# Reading the Interface of a Minibinder and a RES Protein

A tyrosine sits in a loop of the target, with a leucine just before it and two glycines just after. It belongs to a RES superfamily protein from Neolewinella, and the sequence here may be only one domain of that protein.

Target: MLVYRIAKKQYIRDLSGTGAKLYGGRWNPKGYAMLYTSENKSLAALEVLVHLSPGTVPDDLIIATLRLPDGEVSDYEGEALSTANPDPPTHRFFAEAGKAWLDSRACLAWKVPSVLIPGEHNILINPSHHTADQIQLEALEPFTFDERFFIW

Starting design, a 90-residue minibinder: QKILTLEELVEMIDKAIDEGPEGEKLVEEAINLVEDKDQKKMLKKLLKYHIAYKEGKISEEELEKKDFKIFQDVFPGDIPMSVEEYLKSR

Folding the sequences together gives this model.
């Protein structure tokens, strides 16, 4: 399975999930390493785009193509993320679900719904899983957002 | 090994608040040994804001917001949440 990640050049080869460990993410509490990737390149780009600081666009972004070992992906089957849910779960709920998934060590990767694009998925990776050293870095390509995304 | 990990350097910055000016000096010296210019600049910003917090110049919430944005700028795809979501989650 191929998954995609965008990061700054100096960190693109670092698959440790340290950034998410230091501050937490939507699916992991602080102190728990998680590597966030996307099922396609366009979703990976959107995930970066929505969190860029106004007036600051990195000029050193790289898009990585990672190959995951076969049979190591499980699906998220919990509460829906969409606004169609009249009482959506809190951020703490999703972070605790991610902690439980990390602690289980059942699979290398976890397919979770994107909050940005309904029907698309991000692929979360447990860096502590025993198959994590089987992830292959297949490609690294320079990435630049089109300047029209930032014309105000 | 001479080069500390990013996690180790962040932990040293956190400790500098508790250890006073001598701790701040040690952390600053460790940051100056970092070879990556962008990582060094980031760590200097973190230390500056942590000192400002210790001196009462910024609030705890303001420190958390600044720290979060510094890390998100370094790891733009690895921390997929807004600063507003982060502040609500704490």
């Amino acid at each position: 399975m191929l998954v995609y990640r965008i990061a700054k050049k100096q960190y693109i080869r670092d698959l440790s999930g340290t950034g998410a460990k230091l501050y937490g993410g939507r699916w992991n509490p602080k102190g728990y390493a998680m590597l966030y990737t996307s099922e396609n390149k366009s979703l990976a780009a959107l995930e970066v785009l929505v969190h860029l600081s106004p007036g600051t666009v990195p000029d050193d972004l790289i898009i990585a193509t990672l190959r995951l070992p076969d049979g190591e992906v499980s699906d998220y089957e919990g509460e829906a993320l969409s606004t169609a849910n009249p009482d959506p779960p809190t951020h703490r709920f999703f972070a605790e679900a991610g902690k439980a998934w990390l602690d289980s060590r059942a699979c290398l990767a976890w397919k979770v719904p994107s909050v940005l694009i309904p029907g698309e998925h991000n692929i979360l990776i447990n860096p502590s899983h025993h198959t994590a050293d089987q992830i292959q870095l297949e490609a690294l390509e320079p990435f630049t957002f089109d300047e029209r995304f930032f014309i105000w | 090994q001479k080069i500390l990990t990013l996690e180790e350097l962040v932990e040293m910055i956190d400790k500098a608040i508790d250890e006073g000016p001598e701790g701040e000096k040690l952390v600053e010296e460790a940051i100056n040994l970092v070879e990556d210019k962008d990582q060094k600049k980031m760590l200097k910003k973190l230390l500056k804001y942590h000192i400002a917090y210790k001196e009462g110049k910024i609030s705890e919430e303001e420190l958390e917001k600044k720290d979060f944005k510094i890390f998100q700028d370094v790891f733009p795809g690895d921390i997929p949440m807004s600063v507003e979501e982060y502040l609500k989650s704490r």

Every structure and effect described here comes from computer prediction, not measurement. Each round mutates the best design so far and is compared with it. We begin with a design that cannot be placed on the target with confidence, so its contacts are unknown.

## Round 1: V74I

Q: Binder Val74, in helix 4, has no known partner and gains one carbon. Is the V74I variant predicted to bind more strongly?

A: No, it appears comparable. Ile74 rests against target Tyr11. An aliphatic side chain suits an aromatic ring, but valine presumably offers much the same surface. We keep the starting design.

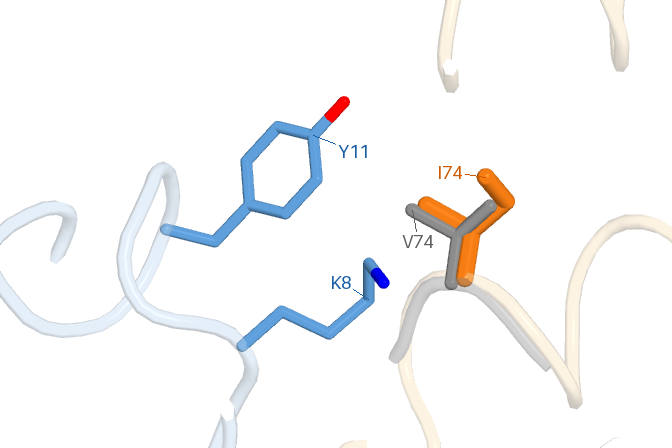
V74I near target Lys8 and Tyr11, with the old side chain in gray, the new one in orange and target residues in blue. Only one of the repeated predictions is pictured each time, with dashes for its possible hydrogen bonds; a bond that most other predictions lack is treated as absent in the text.

## Round 2: E7M

Q: E7M replaces an acid in binder helix 1, its contacts unknown, with a flexible, nonpolar side chain. Is predicted binding up, down or flat?

A: Flat. Met7 meets target Leu22, a reasonable hydrophobic pairing that seems insufficient on its own. The mutation is set aside.

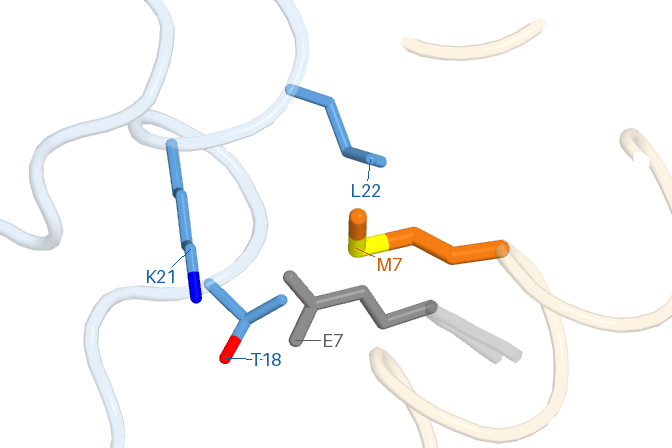
E7M beside target Thr18, Lys21 and Leu22.

## Round 3: E7Q

Q: The same binder glutamate now keeps its shape but loses its charge. What happens to modelled binding in the E7Q variant?

A: It likely stays put. Gln7 also lies against target Leu22. Neither neutral replacement helps, which suggests that this charge is not what limits the starting design. Glu7 stays.

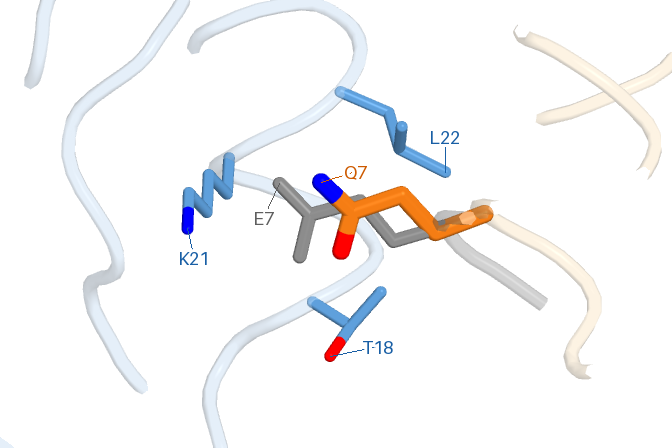
E7Q with target Thr18, Lys21 and Leu22.

## Round 4: Q72P

Q: Binder Gln72 lies in helix 4, with no established contacts. Would you expect Q72P to make a stronger or weaker binder?

A: Weaker, by prediction, and its placement remains uncertain. Contacts cannot explain this, but proline lacks the backbone NH that helical hydrogen bonding uses, so it may distort helix 4. We keep Gln72.

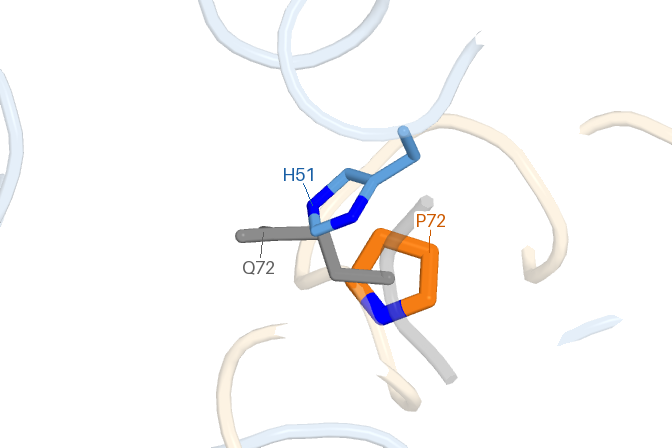
Q72P near target His51, with the old binder laid onto the new pose.

## Round 5: D36P and S89T

Q: D36P stiffens a binder loop, and S89T adds a methyl group in helix 5. Neither original residue has a known partner. Is the pair likely to hurt the modelled interaction?

A: No, it probably stays the same. Pro36 finds no consistent partner, while Thr89 leans on target His91. Their separate effects are unknown, and neither is kept.

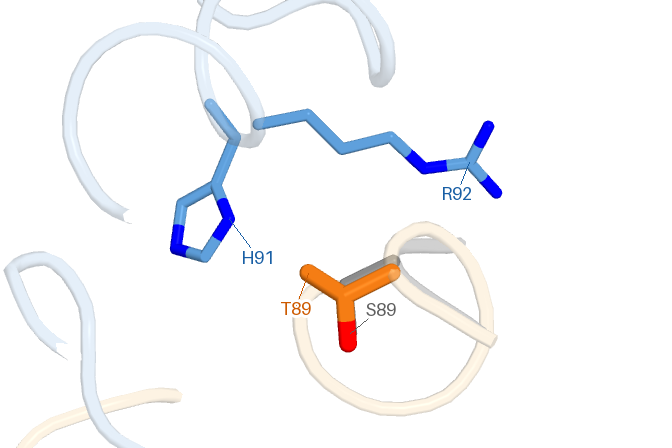
S89T beside target His91 and Arg92.

## Round 6: D67Q

Q: Binder Asp67, in helix 4, also has no known contacts. Is predicted binding better after D67Q, or not?

A: Not better; unchanged. The longer, neutral Gln67 only grazes Tyr23, the target's loop tyrosine. Removing the charge in this way appears to achieve little, and the starting design stands.

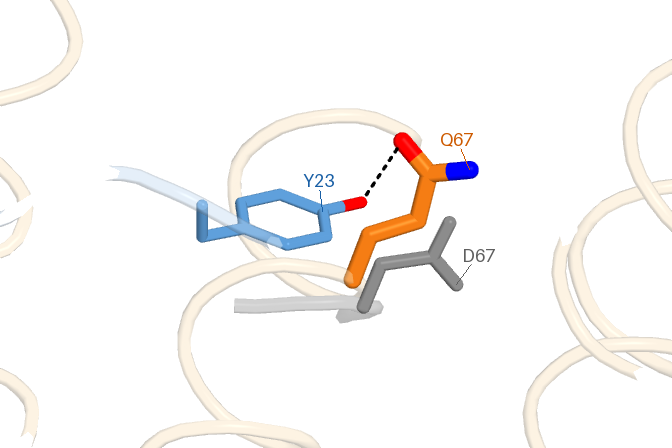
D67Q next to target Tyr23.

## Round 7: F71M

Q: F71M trades a rigid ring in binder helix 4, its partners unknown, for a flexible chain. Is this variant predicted to bind more strongly?

A: No, it looks comparable. Met71 sits against target Tyr23. Sulfur pairs well with aromatic rings, but one large hydrophobic residue may simply be standing in for another. Phe71 stays.

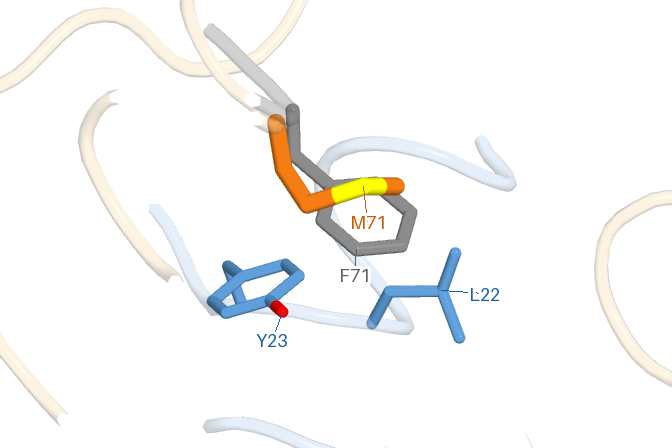
F71M with target Leu22 and Tyr23.

## Round 8: D67S

Q: Back at binder Asp67, still without a known partner, D67S brings in a small, neutral hydroxyl side chain. Is predicted binding up, down or flat?

A: Up, by a large margin. Ser67 nestles against target Tyr23, and the complex now has a placement we can read. Since glutamine also removes the charge without helping, small size probably matters: serine may let helix 4 settle close to the ring. D67S becomes the best design so far.

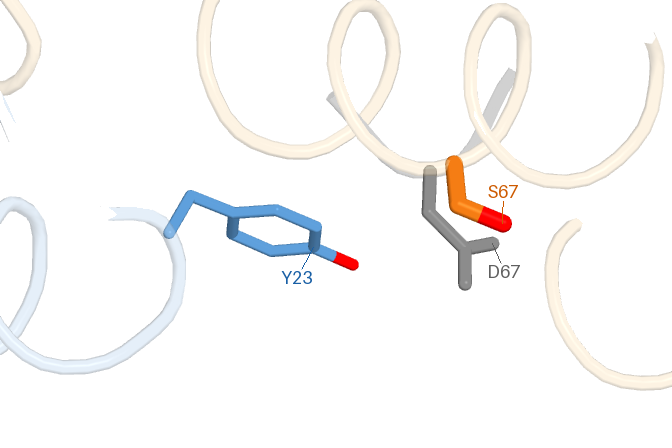
D67S next to target Tyr23.

## Round 9: Q72I and D78E

Q: Binder Gln72 lies against target His51, and binder Asp78, in a loop, forms a salt bridge with target Arg5. What happens to modelled binding with Q72I and D78E together?

A: It likely stays put. Glu78 keeps the salt bridge, while Ile72 only brushes His51. Binder Ile79 gains contact with target Ala20, but binder Ser67 leaves target Tyr23, binder Val74 leaves target Tyr11, and binder Lys69 loses its hydrogen bond to the His51 backbone. Either acid can evidently reach the arginine, though the pair could hide offsetting effects. Neither is kept.

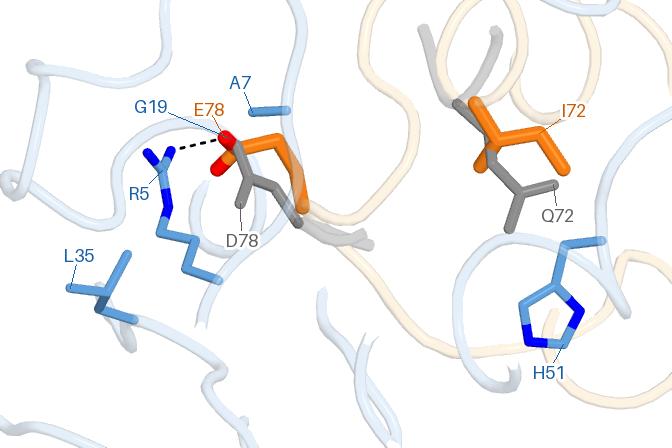
D78E and Q72I among target Arg5, Ala7, Gly19, Leu35 and His51.

## Round 10: P76G

Q: Binder Pro76, in the loop after helix 4, presses against target Lys8. Would you expect P76G to make a stronger or weaker binder?

A: Weaker, in the prediction. Gly76 holds no lasting contact, and binder Asp36 also comes away from target Tyr11. Glycine removes nonpolar surface and loosens the backbone, and either could be costly. Pro76 stays.

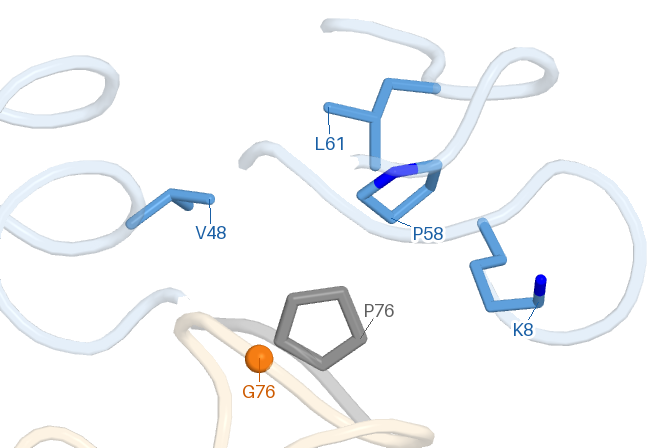
P76G near target Lys8, Val48, Pro58 and Leu61.

## Round 11: F68M

Q: Binder Phe68, in helix 4, touches target Tyr23. Is F68M likely to hurt the modelled interaction?

A: No, it probably stays the same. Met68 still meets Tyr23, so an aromatic ring seems optional here. Binder Asp14 gains a salt bridge with target Lys30, while binder Lys69, Pro76 and Met81 lose their links to target His51, Lys8 and Gly25, respectively. These shifts may cancel, and we keep Phe68.

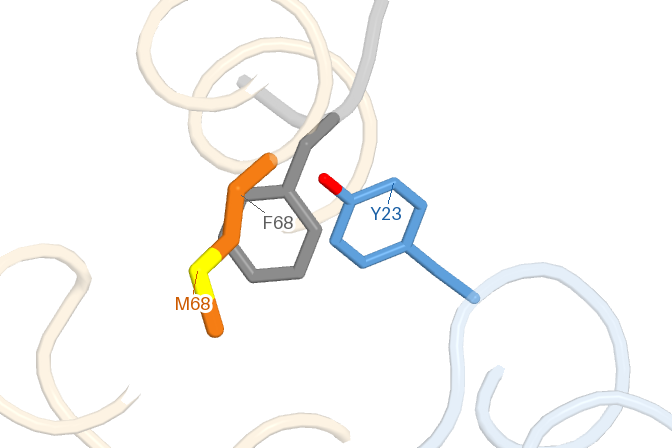
F68M beside target Tyr23.

## Round 12: F71L and R90E

Q: Binder Phe71 covers target Leu22 and Tyr23, and the binder's terminal Arg90 makes a backbone hydrogen bond with target Arg92. Is predicted binding better after F71L and R90E, or not?

A: Not better; unchanged. Leu71 keeps both partners, suggesting that an aliphatic residue can do this job. Glu90 has no regular partner, despite a charge that could suit an arginine. Binder Val10 reaches Tyr23, and a like-charge approach between binder Asp38 and target Asp60 disappears, without net benefit. Both mutations are dropped.

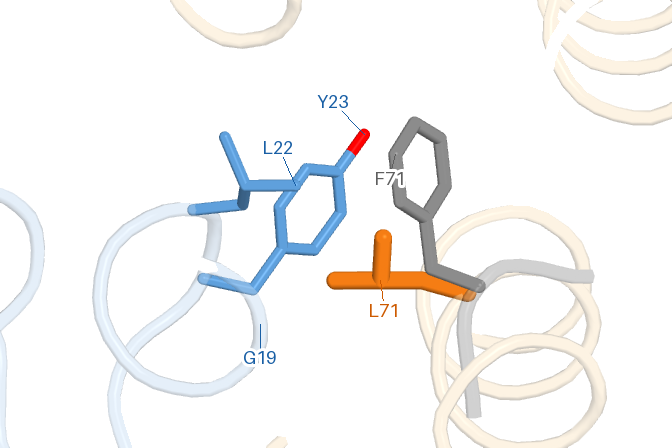
F71L with target Gly19, Leu22 and Tyr23.

## Round 13: F71V and Y86F

Q: Binder Phe71 touches target Leu22 and Tyr23, and binder Tyr86, in helix 5, touches that same tyrosine. F71V shrinks the first, and Y86F removes the second's hydroxyl. Is this variant predicted to bind more strongly?

A: Yes, much more strongly, it appears. Val71 and Phe86 keep the same partners, so the contacts alone do not explain the gain. Valine may fit more snugly than the larger phenylalanine, methionine or leucine, and phenylalanine at 86 may avoid burying a polar group. Neither mutation is tested alone, so the credit belongs to the pair. Both join D67S in the best design so far.

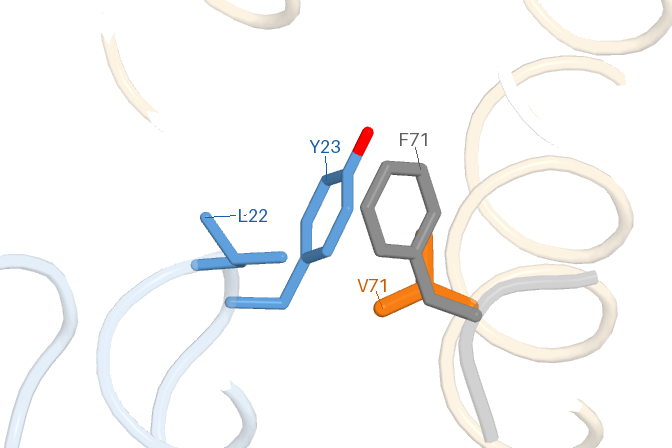
F71V against target Leu22 and Tyr23.

## Round 14: T5S

Q: Binder Thr5, in the loop before helix 1, has no consistent contact with the target. Is predicted binding up, down or flat after T5S?

A: Flat. Ser5 also stays clear of the target, so the missing methyl group presumably has little to affect. Thr5 is retained.

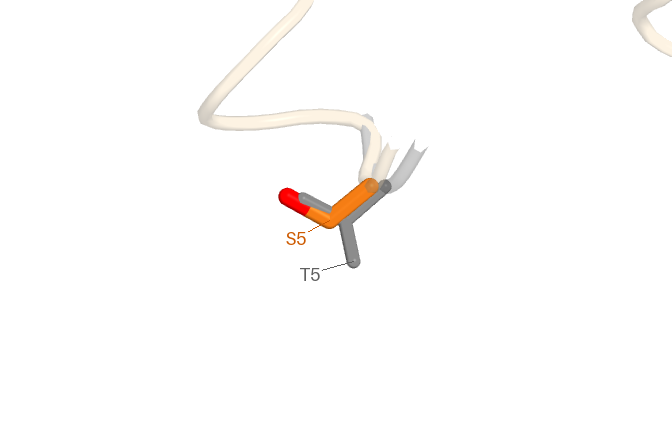
T5S, with no target residue close enough to draw.

## Round 15: H50Q

Q: Binder His50 sits in helix 3, without a lasting partner on the target. What happens to modelled binding in the H50Q variant?

A: It likely stays put. Gln50 finds no partner either, and a new contact between binder Val10 and target Leu22 brings no evident benefit. A polar exchange away from the interface seems tolerated, but is not kept.

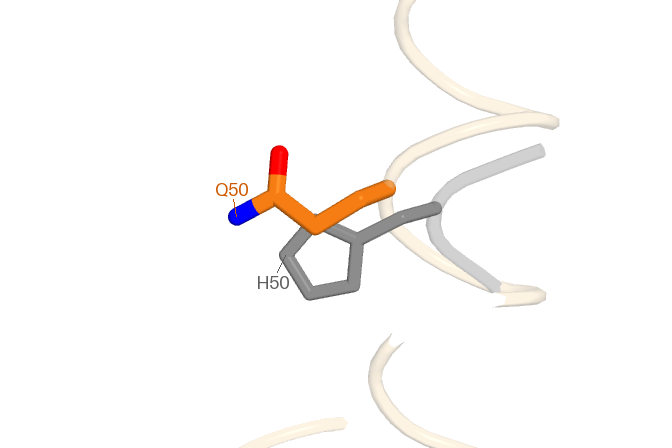
H50Q, with no target residue near enough to show.

## Round 16: D73T and M81S

Q: Binder Asp73, in helix 4, lightly touches target Lys8, Ser53 and Thr56. Binder Met81, in a loop, lies against target Gly25 and His91. Would you expect D73T with M81S to make a stronger or weaker binder?

A: Far weaker, by prediction, and the binder can no longer be placed reliably. Serine probably cannot fill the space that methionine occupies beside the glycine, and threonine removes a negative charge near a lysine while suiting a helix poorly. Either or both may be responsible. Both are discarded.

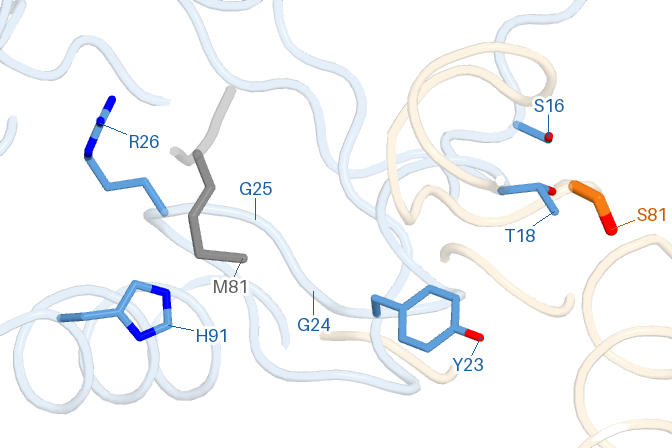
M81S near target Tyr23, Gly24, Gly25, Arg26 and His91, with the variant laid onto the earlier design's pose.

## Round 17: P76V

Q: Binder Pro76, still resting on target Lys8, now becomes a branched, nonpolar residue. Is P76V likely to hurt the modelled interaction?

A: No, it should actually help. Val76 makes light contact with target Ile6, Ala7, Lys8, Val48, Leu52, Pro58 and Leu61, a largely hydrophobic patch. Binder Asp73 and Met81 gain backbone hydrogen bonds with target Lys8 and His51, respectively. In exchange, binder Asp38 loses its salt bridge with Lys8, binder Gln39 leaves target Tyr11, and binder Phe68 leaves target Tyr23.

With glycine below proline and valine above it, the position seems to favor nonpolar bulk, perhaps helped by the loop resettling. P76V enters the best design so far.

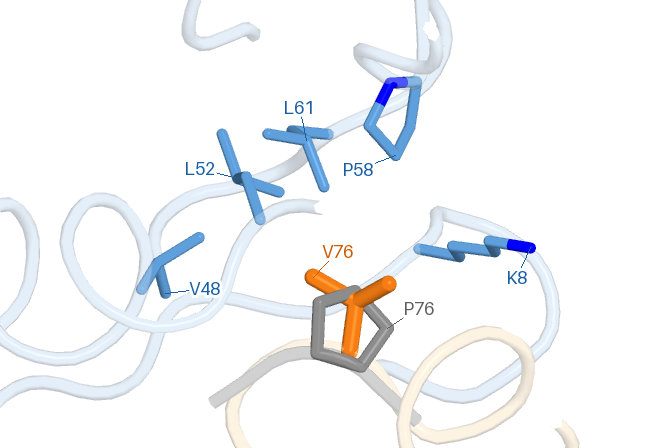
P76V among target Lys8, Val48, Leu52, Pro58 and Leu61.

## Round 18: K66R

Q: Binder Lys66, in helix 4, makes no dependable contact with the target. Is predicted binding better after K66R, or not?

A: Not better; unchanged. Arg66 keeps the positive charge and likewise has no partner, so the target probably sees little difference. Lys66 stays.

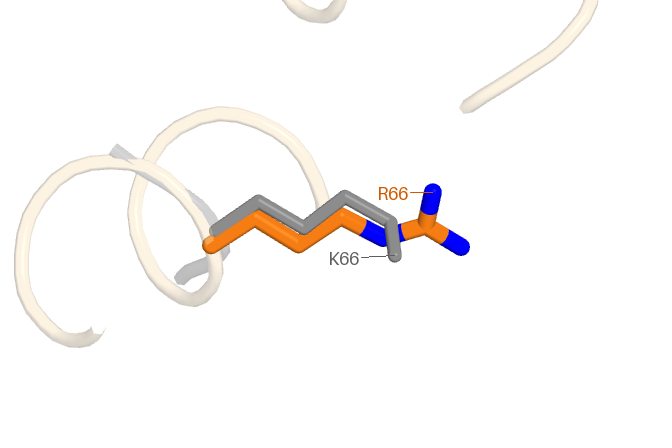
K66R, with no target residue close enough to include.

## What this target wants from a binder

The best design overall carries D67S, F71V, P76V and Y86F. It is predicted to bind far better than the starting design, with a confidently modelled interface.

Final design: QKILTLEELVEMIDKAIDEGPEGEKLVEEAINLVEDKDQKKMLKKLLKYHIAYKEGKISEEELEKKSFKIVQDVFVGDIPMSVEEFLKSR

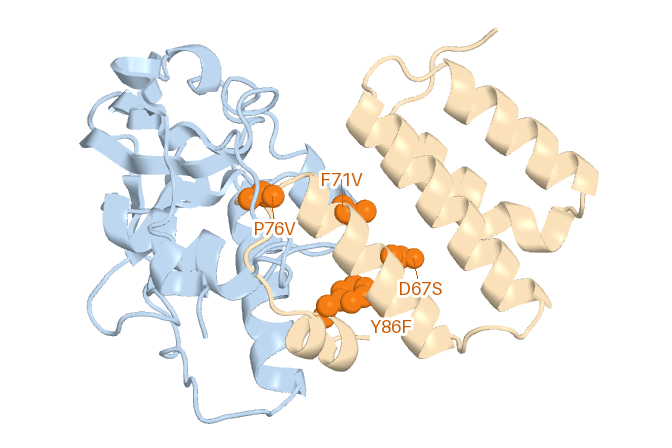
The whole final complex, with the target in pale blue, the binder in pale orange and side chains that differ from the start as orange spheres.

The predictions favor a close, largely nonpolar fit around target Leu22 and Tyr23. That means a small residue such as serine at binder position 67, and the compact Val71 paired with the hydroxyl-free Phe86. Binder Leu6 adds cover on Leu22.

In the loop after helix 4, they favor valine at binder position 76, facing the hydrophobic patch near target Lys8. Binder Phe75 and Ile79 lie against target Gly19, binder Pro80 against target Tyr36, and binder Met81 against target Gly25 and His91. Nearby, binder Val74 meets target Tyr11, and binder Gln72 and Lys69 engage target His51.

The target's basic residues are met by acids. Binder Glu7, Asp14, Asp78 and Glu85 pair with target Lys21, Lys30, Arg5 and Arg26, respectively, although no round isolates the value of these bridges.

The predictions argue against proline at binder position 72, glycine at 76, and replacing Asp73 and Met81 together with threonine and serine. Conservative changes away from the interface, at positions 5, 50 and 66, offer no predicted gain.